The target is small ribosomal subunit protein bS20 from Spirochaetota: MAIHKSVLKRERQTDVARLRNRIIKSKVHTAKLRLEQAIISKDKEDSYARLSTFMSEVDKSVKRGIFQRNKGARLKSRATKKVKIAFNEMLVK

The starting antibody Fv, numbered sequentially along each chain (H: marks heavy, L: light, and target residues have no prefix): VH: EVQLVESGGGLIQPGGSLRLSCAASGLTISSYHLSWVRQAPGKGLEWVSVITISGSIYYADSVKGRFTISRDNSKNTLYLQMNSLRAEDTAVYYCARYNLDEYSWGQGTLVTVSS VL: DIQMTQSPSSLSASVGDRVTITCQASQDVYFLLNWYQQKPGKAPKLLIYDADHLYTGVPSRFSGSGSGTDFTFTISSLQPEDIATYYCQQYFNGRRTFGQGTRLEIK

The predicted pose of the binder on its target:
């Protein structure tokens, strides 16, 4: 019933990777909530600052392979559009 | 009439501390983004810090960890606590307010950091 | 961090000339760019906000254009009172980074 050292090492490495991915996803989620709060507060300057942070966290997730490149681009585009619409900068008339 | 009046500047040795104040009249500071901007003698403008309408705070990298921006809405006053001052912090310090297209600046207060 | 590069650093022009100053951001700042005028010993004055909006009371000879990374500030017909240093400033990422300034003189 002895477990081989290489099996135990792989399990530890897999557990570290799972935790890291969960932390990165949590940072993306937190950044999205902060952005939404800034938009609700009608604070244009803070909303664009939080958008910058959200885009950075999404880019980190793509770099780590947590999100596909196309998903990351879509998330950033939708967040950018939401901020622009909130402050009437898409010139919709 | 809208006015922003900075005070608290002066001569201080390196490593010292100062607190700058910006007293507002004719406006309610909680309705504006409030910032500190500095200008060393003969040099360009350098942004220092902002507190947004919703209370989010941002700092320039050169001052982060040493300077603290705050506001007291009951006194209608913006503050900049400056610690661990260095010679390169020597400048005229302006406060400014922004909201949509409403902008105004104070006249500035001089901070000189030298031995 | 976002860097703002102004060109030229100094400029000499005659009354009536069209003056153009450019500002380049190191990354996309959308339209979140302001232009300021500063005369010696005075606080800066806002001229243009959000790339192309003329601030209240500013003469119509001043204008701005651009978005993203490349911005232009124009004085359509230079006047003697326009002697000053001009600054661009971005505010996209919560930091209000200034360009290094352009000193404008009359020939």
């Amino acid at each position: 019933m002895a477990i081989h050292k290489s099996v135990l090492k792989r399990e530890r490495q897999t557990d570290v990777a799972r935790l890291r991915n969960r932390i990165i996803k949590s940072k993306v989620h937190t950044a999205k909530l902060r952005l939404e709060q800034a938009i609700i507060s009608k604070d244009k300057e803070d909303s664009y600052a939080r958008l910058s942070t959200f885009m950075s966290e999404v880019d980190k997730s793509v770099k780590r392979g947590i999100f596909q490149r196309n998903k990351g681009a879509r998330l950033k585009s939708r967040a950018t559009k939401k901020v622009k619409i909130a402050f009437n900068e898409m010139l919709v008339k | 009439e809208v006015q922003l009046v900075e005070s608290g500047g002066g001569l201080i040795q390196p490593g010292g501390s100062l607190r700058l104040s910006c007293a507002a009249s004719g406006l309610t500071i909680s309705s504006y983004h409030l910032s500190w901007v500095r200008q060393a003698p003969g040099k360009g403008l350098e942004w220092v810090s902002v507190i947004t309408i919703s209370g989010s705070i941002y700092y320039a990298d050169s001052v982060k960890g040493r300077f603290t921006i705050s506001r007291d809405n009951s006194k209608n006053t913006l503050y900049l606590q400056m610690n661990s001052l260095r010679a390169e912090d020597t400048a005229v310090y302006y406060c400014a307010r922004y909201n949509l297209d409403e902008y105004s600046w104070g006249q500035g207060t001089l901070v000189t950091v030298s031995s | 961090d976002i860097q703002m590069t102004q060109s030229p650093s100094s400029l000499s022009a005659s009354v009536g000339d069209r003056v153009t100053i450019t500002c380049q951001a190191s990354q996309d700042v959308y339209f979140l760019l302001n232009w300021y005028q500063q005369k010696p010993g005075k606080a800066p004055k806002l001229l243009i906000y959000d790339a192309d909006h003329l601030y209240t009371g500013v003469p119509s000879r001043f204008s701005g254009s651009g978005s993203g990374t490349d911005f232009t500030f124009t004085i359509s017909s230079l006047q003697p009172e326009d002697i000053a240093t001009y600054y661009c400033q971005q505010y996209f990422n919560g930091r209000r980074t200034f360009g290094q300034g352009t000193r404008l003189e009359i020939k």

All structures and binding outcomes here are predictions, with no experimental measurements behind them.

## H:Y58W

Problem: What does a larger aromatic ring do in CDR-H2, with H:Y58W?

Solution: Predicted affinity is far lower, so the starting design remains the current lead. H:Y58 hydrogen-bonds to D46 and rests against A49, while the variant has no reliable binding geometry. Tryptophan's bulk and missing hydroxyl are plausible causes.

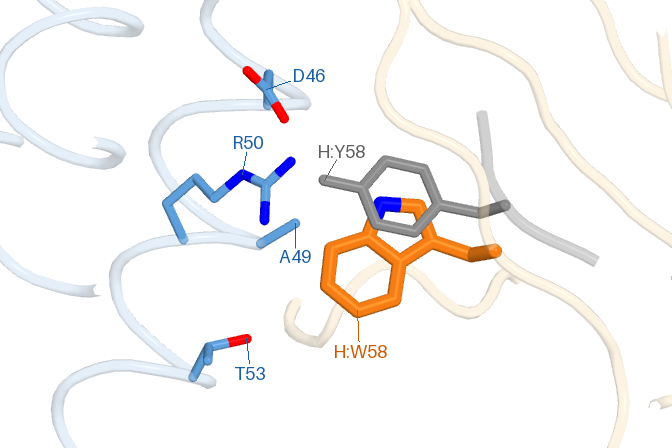
H:Y58W beside D46, A49 and R50, with the old side chain gray, the new one orange and target residues blue. Throughout, dashed lines are the polar contacts of just the one model drawn; the text goes by what most predictions agree on, which may be fewer bonds.

## L:Y30L

Problem: How does L:Y30L, trading a ring for leucine in CDR-L1, fare?

Solution: The modelled interaction gets stronger, making this the current lead. Tyrosine lies against T80 and K84, whereas leucine meets Y48. Nearby, L:F31 gains K84 and L:F92 gains L51, though L:Y91 loses E45. The smaller side chain may let the hydrophobic residues settle better around Y48.

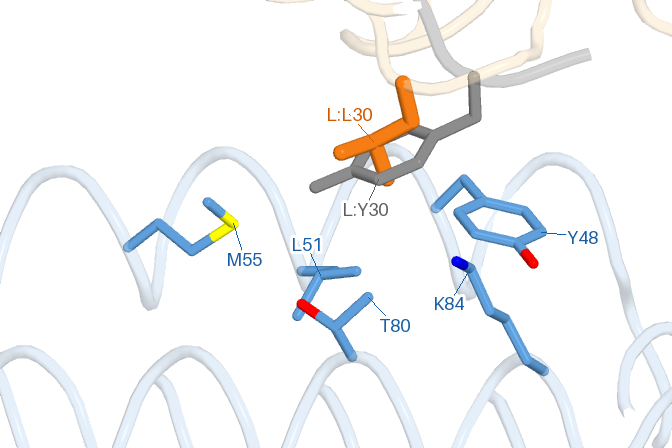
L:Y30L with target residues Y48, T80 and K84.

## H:Y98L

Problem: What about the same exchange in CDR-H3, H:Y98L?

Solution: Predicted affinity falls sharply. H:Y98 presses against E45 and hydrogen-bonds to it, and the variant cannot be placed with confidence. Leucine offers a carboxylate no polar partner, which probably matters here.

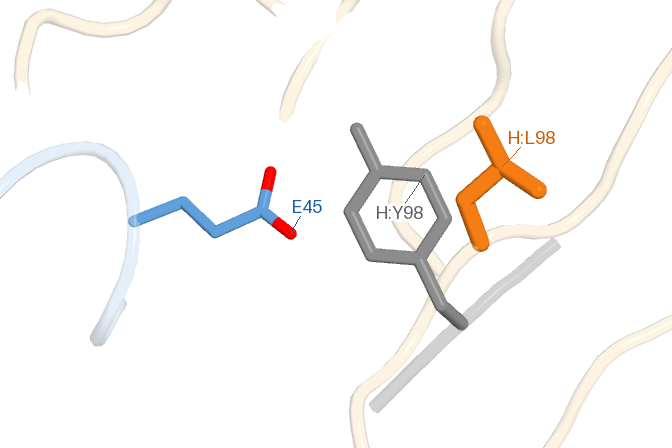
H:Y98L next to the target's E45.

## L:N93T

Problem: Does L:N93T, a swap between small polar residues in CDR-L3, matter?

Solution: Predicted affinity is higher, and the mutation joins L:Y30L in the current lead. Both asparagine and threonine only graze A49 and S52, so the contacts do not explain the gain.

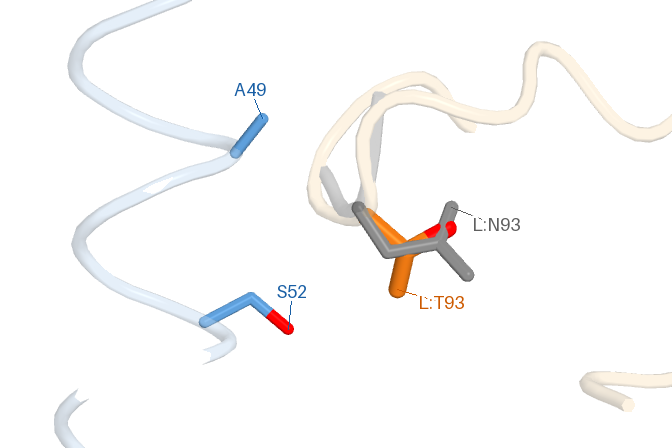
L:N93T alongside A49 and S52.

## H:Y98I

Problem: How does a beta-branched side chain fare in CDR-H3, with H:Y98I?

Solution: The modelled interaction gets much weaker, and no convincing complex emerges. Like leucine, isoleucine lacks both the ring and the hydroxyl, suggesting that hydrophobicity alone cannot replace tyrosine at E45.

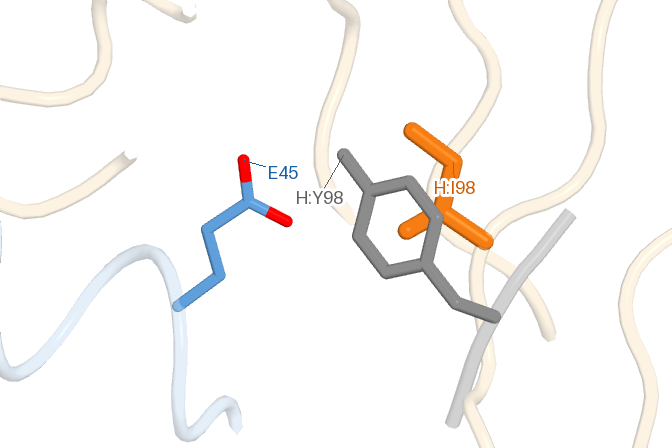
H:Y98I with target residue E45.

## H:T52H and H:I53K

Problem: What happens when CDR-H2 takes H:T52H and H:I53K together?

Solution: Predicted affinity is lower. Histidine trades threonine's hydrogen bond to D43 for bonds to E45 and the D46 backbone, while lysine makes fuller contact with D43 than isoleucine does.

The neighbors rearrange too. H:S54 gains a hydrogen bond to D46, H:S56 gains one to R50, and L:Y91 touches E45 again. However, H:Y58 and H:Y98 lose their bonds to D46 and E45, and H:S56 stops packing against D46. The new network seems a poorer substitute, though neither mutation can be blamed alone.

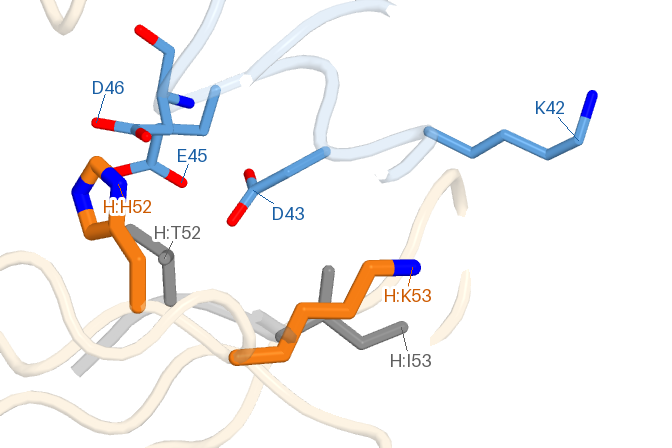
H:T52H and H:I53K near D43, E45 and D46.

## L:F31I

Problem: What follows when L:F31I makes an aromatic CDR-L1 residue aliphatic?

Solution: The modelled interaction weakens. Phenylalanine touches Y48, K84 and E89, while isoleucine keeps no lasting contact with the target. It probably lacks the reach to span this patch.

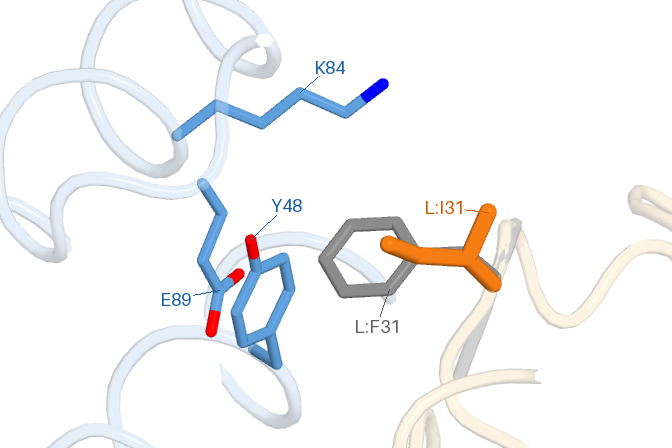
L:F31I with Y48, K84 and E89.

## L:F92Y

Problem: L:F92Y adds a hydroxyl to a CDR-L3 ring, with what effect?

Solution: Predicted affinity is essentially unchanged, and the current lead keeps phenylalanine. Tyrosine loses M55 but retains Y48, L51, S52 and the backbone-to-backbone hydrogen bond with A49. The shared ring and main chain appear to do most of the work.

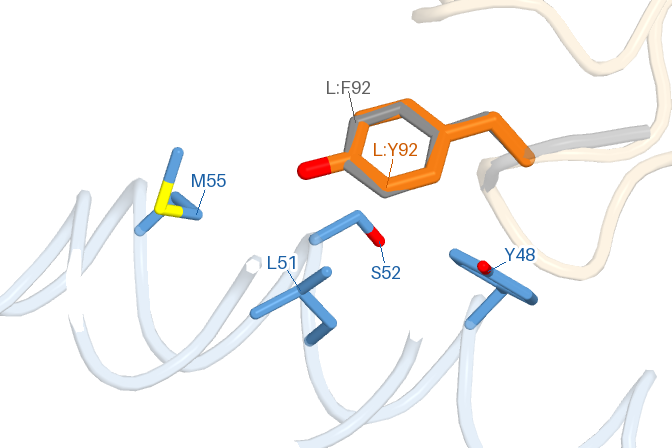
L:F92Y among Y48, L51, S52 and M55.

## L:R96Y

Problem: How does removing a positive charge from CDR-L3 with L:R96Y play out?

Solution: This variant has lower predicted affinity. Tyrosine still lies against E45, but a hydrogen bond replaces arginine's salt bridge. L:Y91 gains contact with E45 as H:T52 loses it. A neutral donor apparently serves this glutamate less well than an opposite charge.

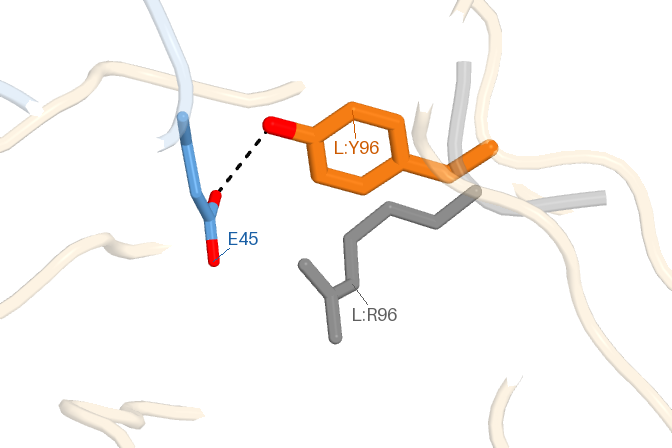
L:R96Y beside the target's E45.

## L:G94P

Problem: What does stiffening CDR-L3 with L:G94P do?

Solution: It makes the modelled interaction far weaker. Glycine only brushes A49, yet the variant finds no dependable docking position. That contact explains little; proline may forbid a backbone shape the loop needs.

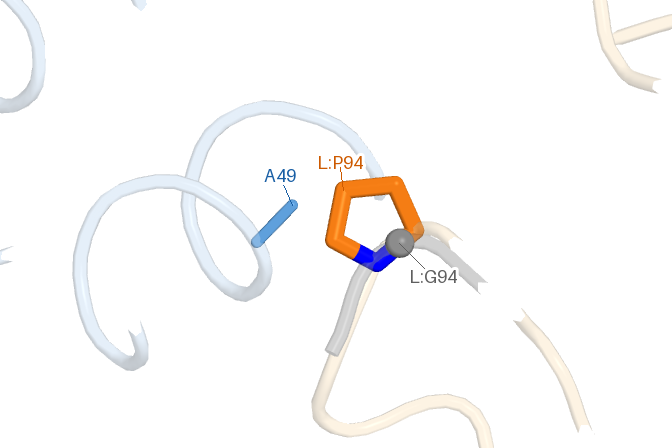
L:G94P near A49, with the variant overlaid on the earlier design's pose.

## H:Y58I

Problem: How does a smaller, nonpolar residue fare in CDR-H2, with H:Y58I?

Solution: Predicted affinity drops steeply, and the bound arrangement becomes uncertain. Isoleucine and tryptophan differ greatly in size, but both lack the hydroxyl. Tyrosine's pairing of a hydrogen bond to D46 with packing against A49 is probably what counts.

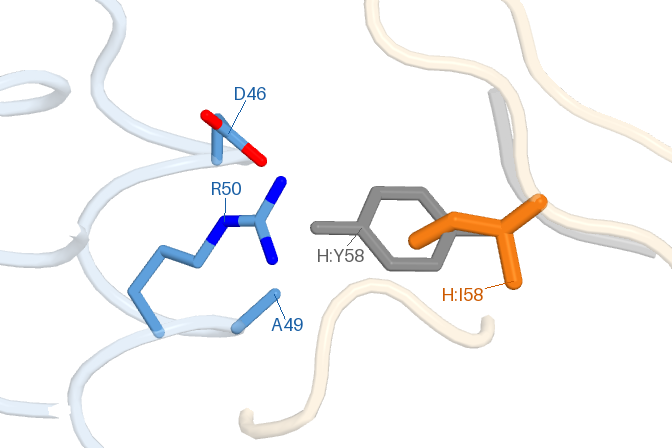
H:Y58I superimposed on the earlier design's pose, with D46, A49 and R50.

## H:Y98L with L:N93T present

Problem: What does H:Y98L do in CDR-H3 now that the current lead carries L:N93T?

Solution: Again the modelled interaction is much weaker, with no trustworthy complex. The light-chain mutation does not appear to compensate for removing tyrosine from E45.

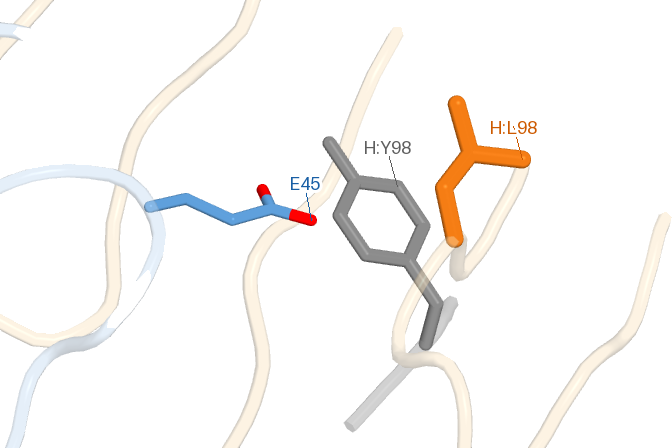
H:Y98L shown with E45.

## H:S54E

Problem: What comes of adding a negative charge to CDR-H2 with H:S54E?

Solution: Far lower predicted affinity is the result. Serine nestles against D43, with hydrogen bonds involving both side chain and backbone, whereas the variant's placement is unresolved. Glutamate likely crowds this spot and repels D43 and D46.

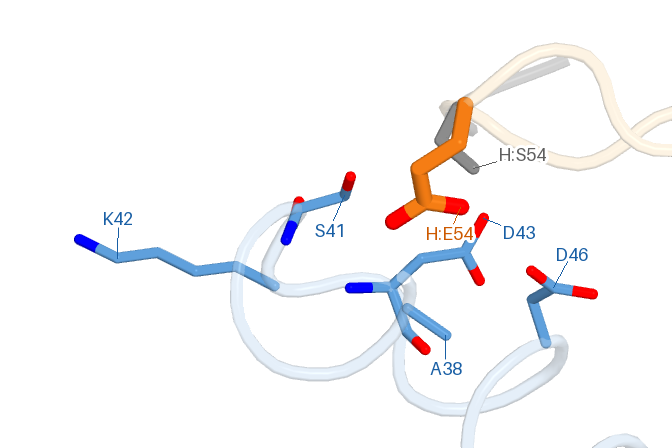
H:S54E laid over the earlier design's pose, near S41, D43 and D46.

## L:L32M

Problem: How does the more flexible side chain of L:L32M suit CDR-L1?

Solution: The modelled interaction weakens greatly. Leucine sits against Y48, and with methionine no clear binding mode appears. Both are hydrophobic, so leucine's branched shape may be the important feature.

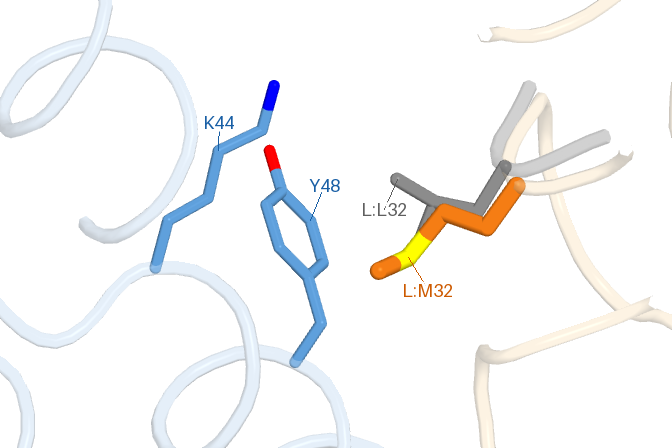
L:L32M beside K44 and Y48.

## L:L32F

Problem: And what about a ring at that position, L:L32F?

Solution: Predicted affinity is far lower here too, without a credible bound structure. Phenylalanine could in principle stack with Y48, but like methionine it extends farther than leucine. The space seems to favor a compact residue.

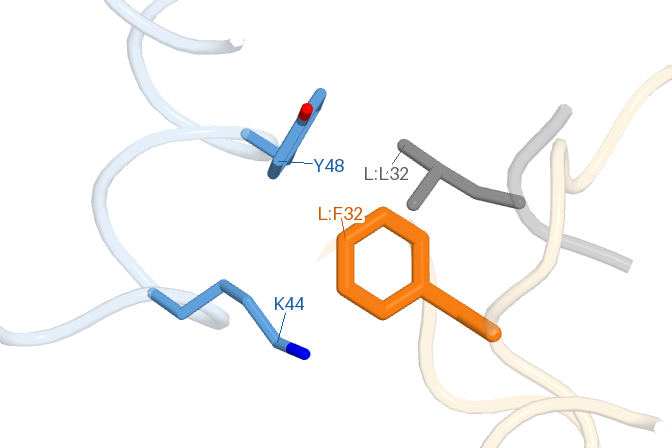
L:L32F with K44 and Y48.

## H:S56I

Problem: What does H:S56I, a polar-to-hydrophobic change in CDR-H2, bring?

Solution: The modelled interaction gets much weaker. Serine touches D46 and hydrogen-bonds to it, while the variant cannot be reliably positioned. Isoleucine removes the hydroxyl and presumably puts nonpolar bulk against a charge.

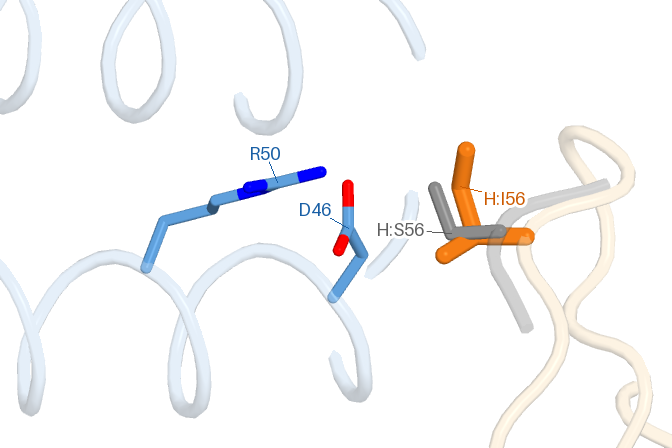
H:S56I near D46 and R50.

## H:S56R and L:F92Y

Problem: How do H:S56R in CDR-H2 and L:F92Y in CDR-L3 fare together?

Solution: Predicted affinity plunges, and neither new residue's contacts can be assigned. Because L:F92Y alone is neutral in the same background, H:S56R is the likely cause. Arginine could complement the charge of D46, but like isoleucine it may be too large for serine's place.

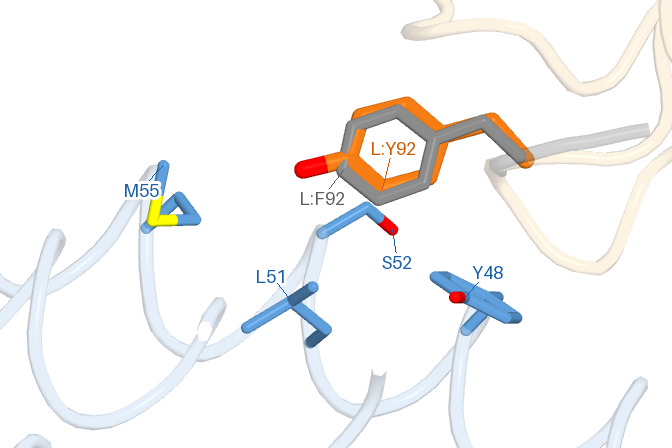
The pair's L:F92Y mutation, with Y48, L51, S52 and M55.

## H:H33S and H:D101S

Problem: What do two serines do, H:H33S in CDR-H1 and H:D101S in CDR-H3?

Solution: The modelled interaction gets stronger, and both enter the current lead. H:S33 hydrogen-bonds to E45, which histidine only leans against. Neither residue at H:101 holds a steady target contact, but neighboring H:L100 now meets K44. These new contacts could help, as could shedding a negative charge when facing an acidic patch, but no variant separates the two mutations.

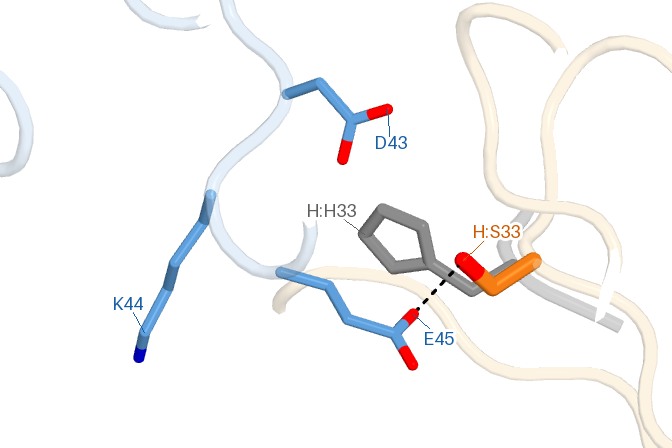
The pair's H:H33S mutation, with D43, K44 and E45.

## The resulting design

The best design overall carries L:Y30L, L:N93T, H:H33S and H:D101S: VH: EVQLVESGGGLIQPGGSLRLSCAASGLTISSYSLSWVRQAPGKGLEWVSVITISGSIYYADSVKGRFTISRDNSKNTLYLQMNSLRAEDTAVYYCARYNLSEYSWGQGTLVTVSS VL: DIQMTQSPSSLSASVGDRVTITCQASQDVLFLLNWYQQKPGKAPKLLIYDADHLYTGVPSRFSGSGSGTDFTFTISSLQPEDIATYYCQQYFTGRRTFGQGTRLEIK

Its predicted affinity is far higher than the starting design's, and its interface is modelled with moderate confidence.

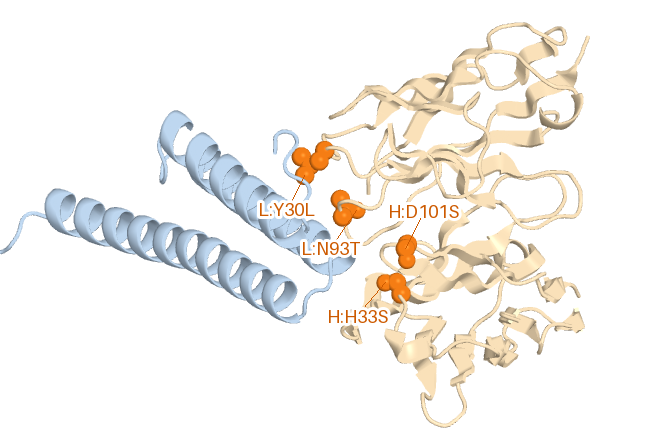
The whole final complex, with the target pale blue, the binder pale orange and side chains that differ from the start as orange spheres.

## What this target wants

At the acidic patch of D43, E45 and D46, the predictions favor well-placed hydroxyls. Small ones suit H:T52 and H:S54 at D43 and H:S56 at D46, while H:Y58 and H:Y98 reach D46 and E45 as tyrosines. E45 also takes a hydrogen bond from H:S33 and a salt bridge from L:R96. Next door, K44 pairs with L:D50 and contacts L:Y91 and H:L100, all left unmutated.

Around Y48, the predictions favor hydrophobic residues of particular shapes: leucine at L:30 and L:32, phenylalanine at L:31, and phenylalanine or tyrosine at L:92.

They argue against replacing H:Y58 or H:Y98, putting bulky or acidic residues at the CDR-H2 serines, neutralizing L:R96, lengthening L:L32, or swapping L:G94 for proline. In these models, even a chemically conservative mutation can be costly when it changes a side chain's shape or reach.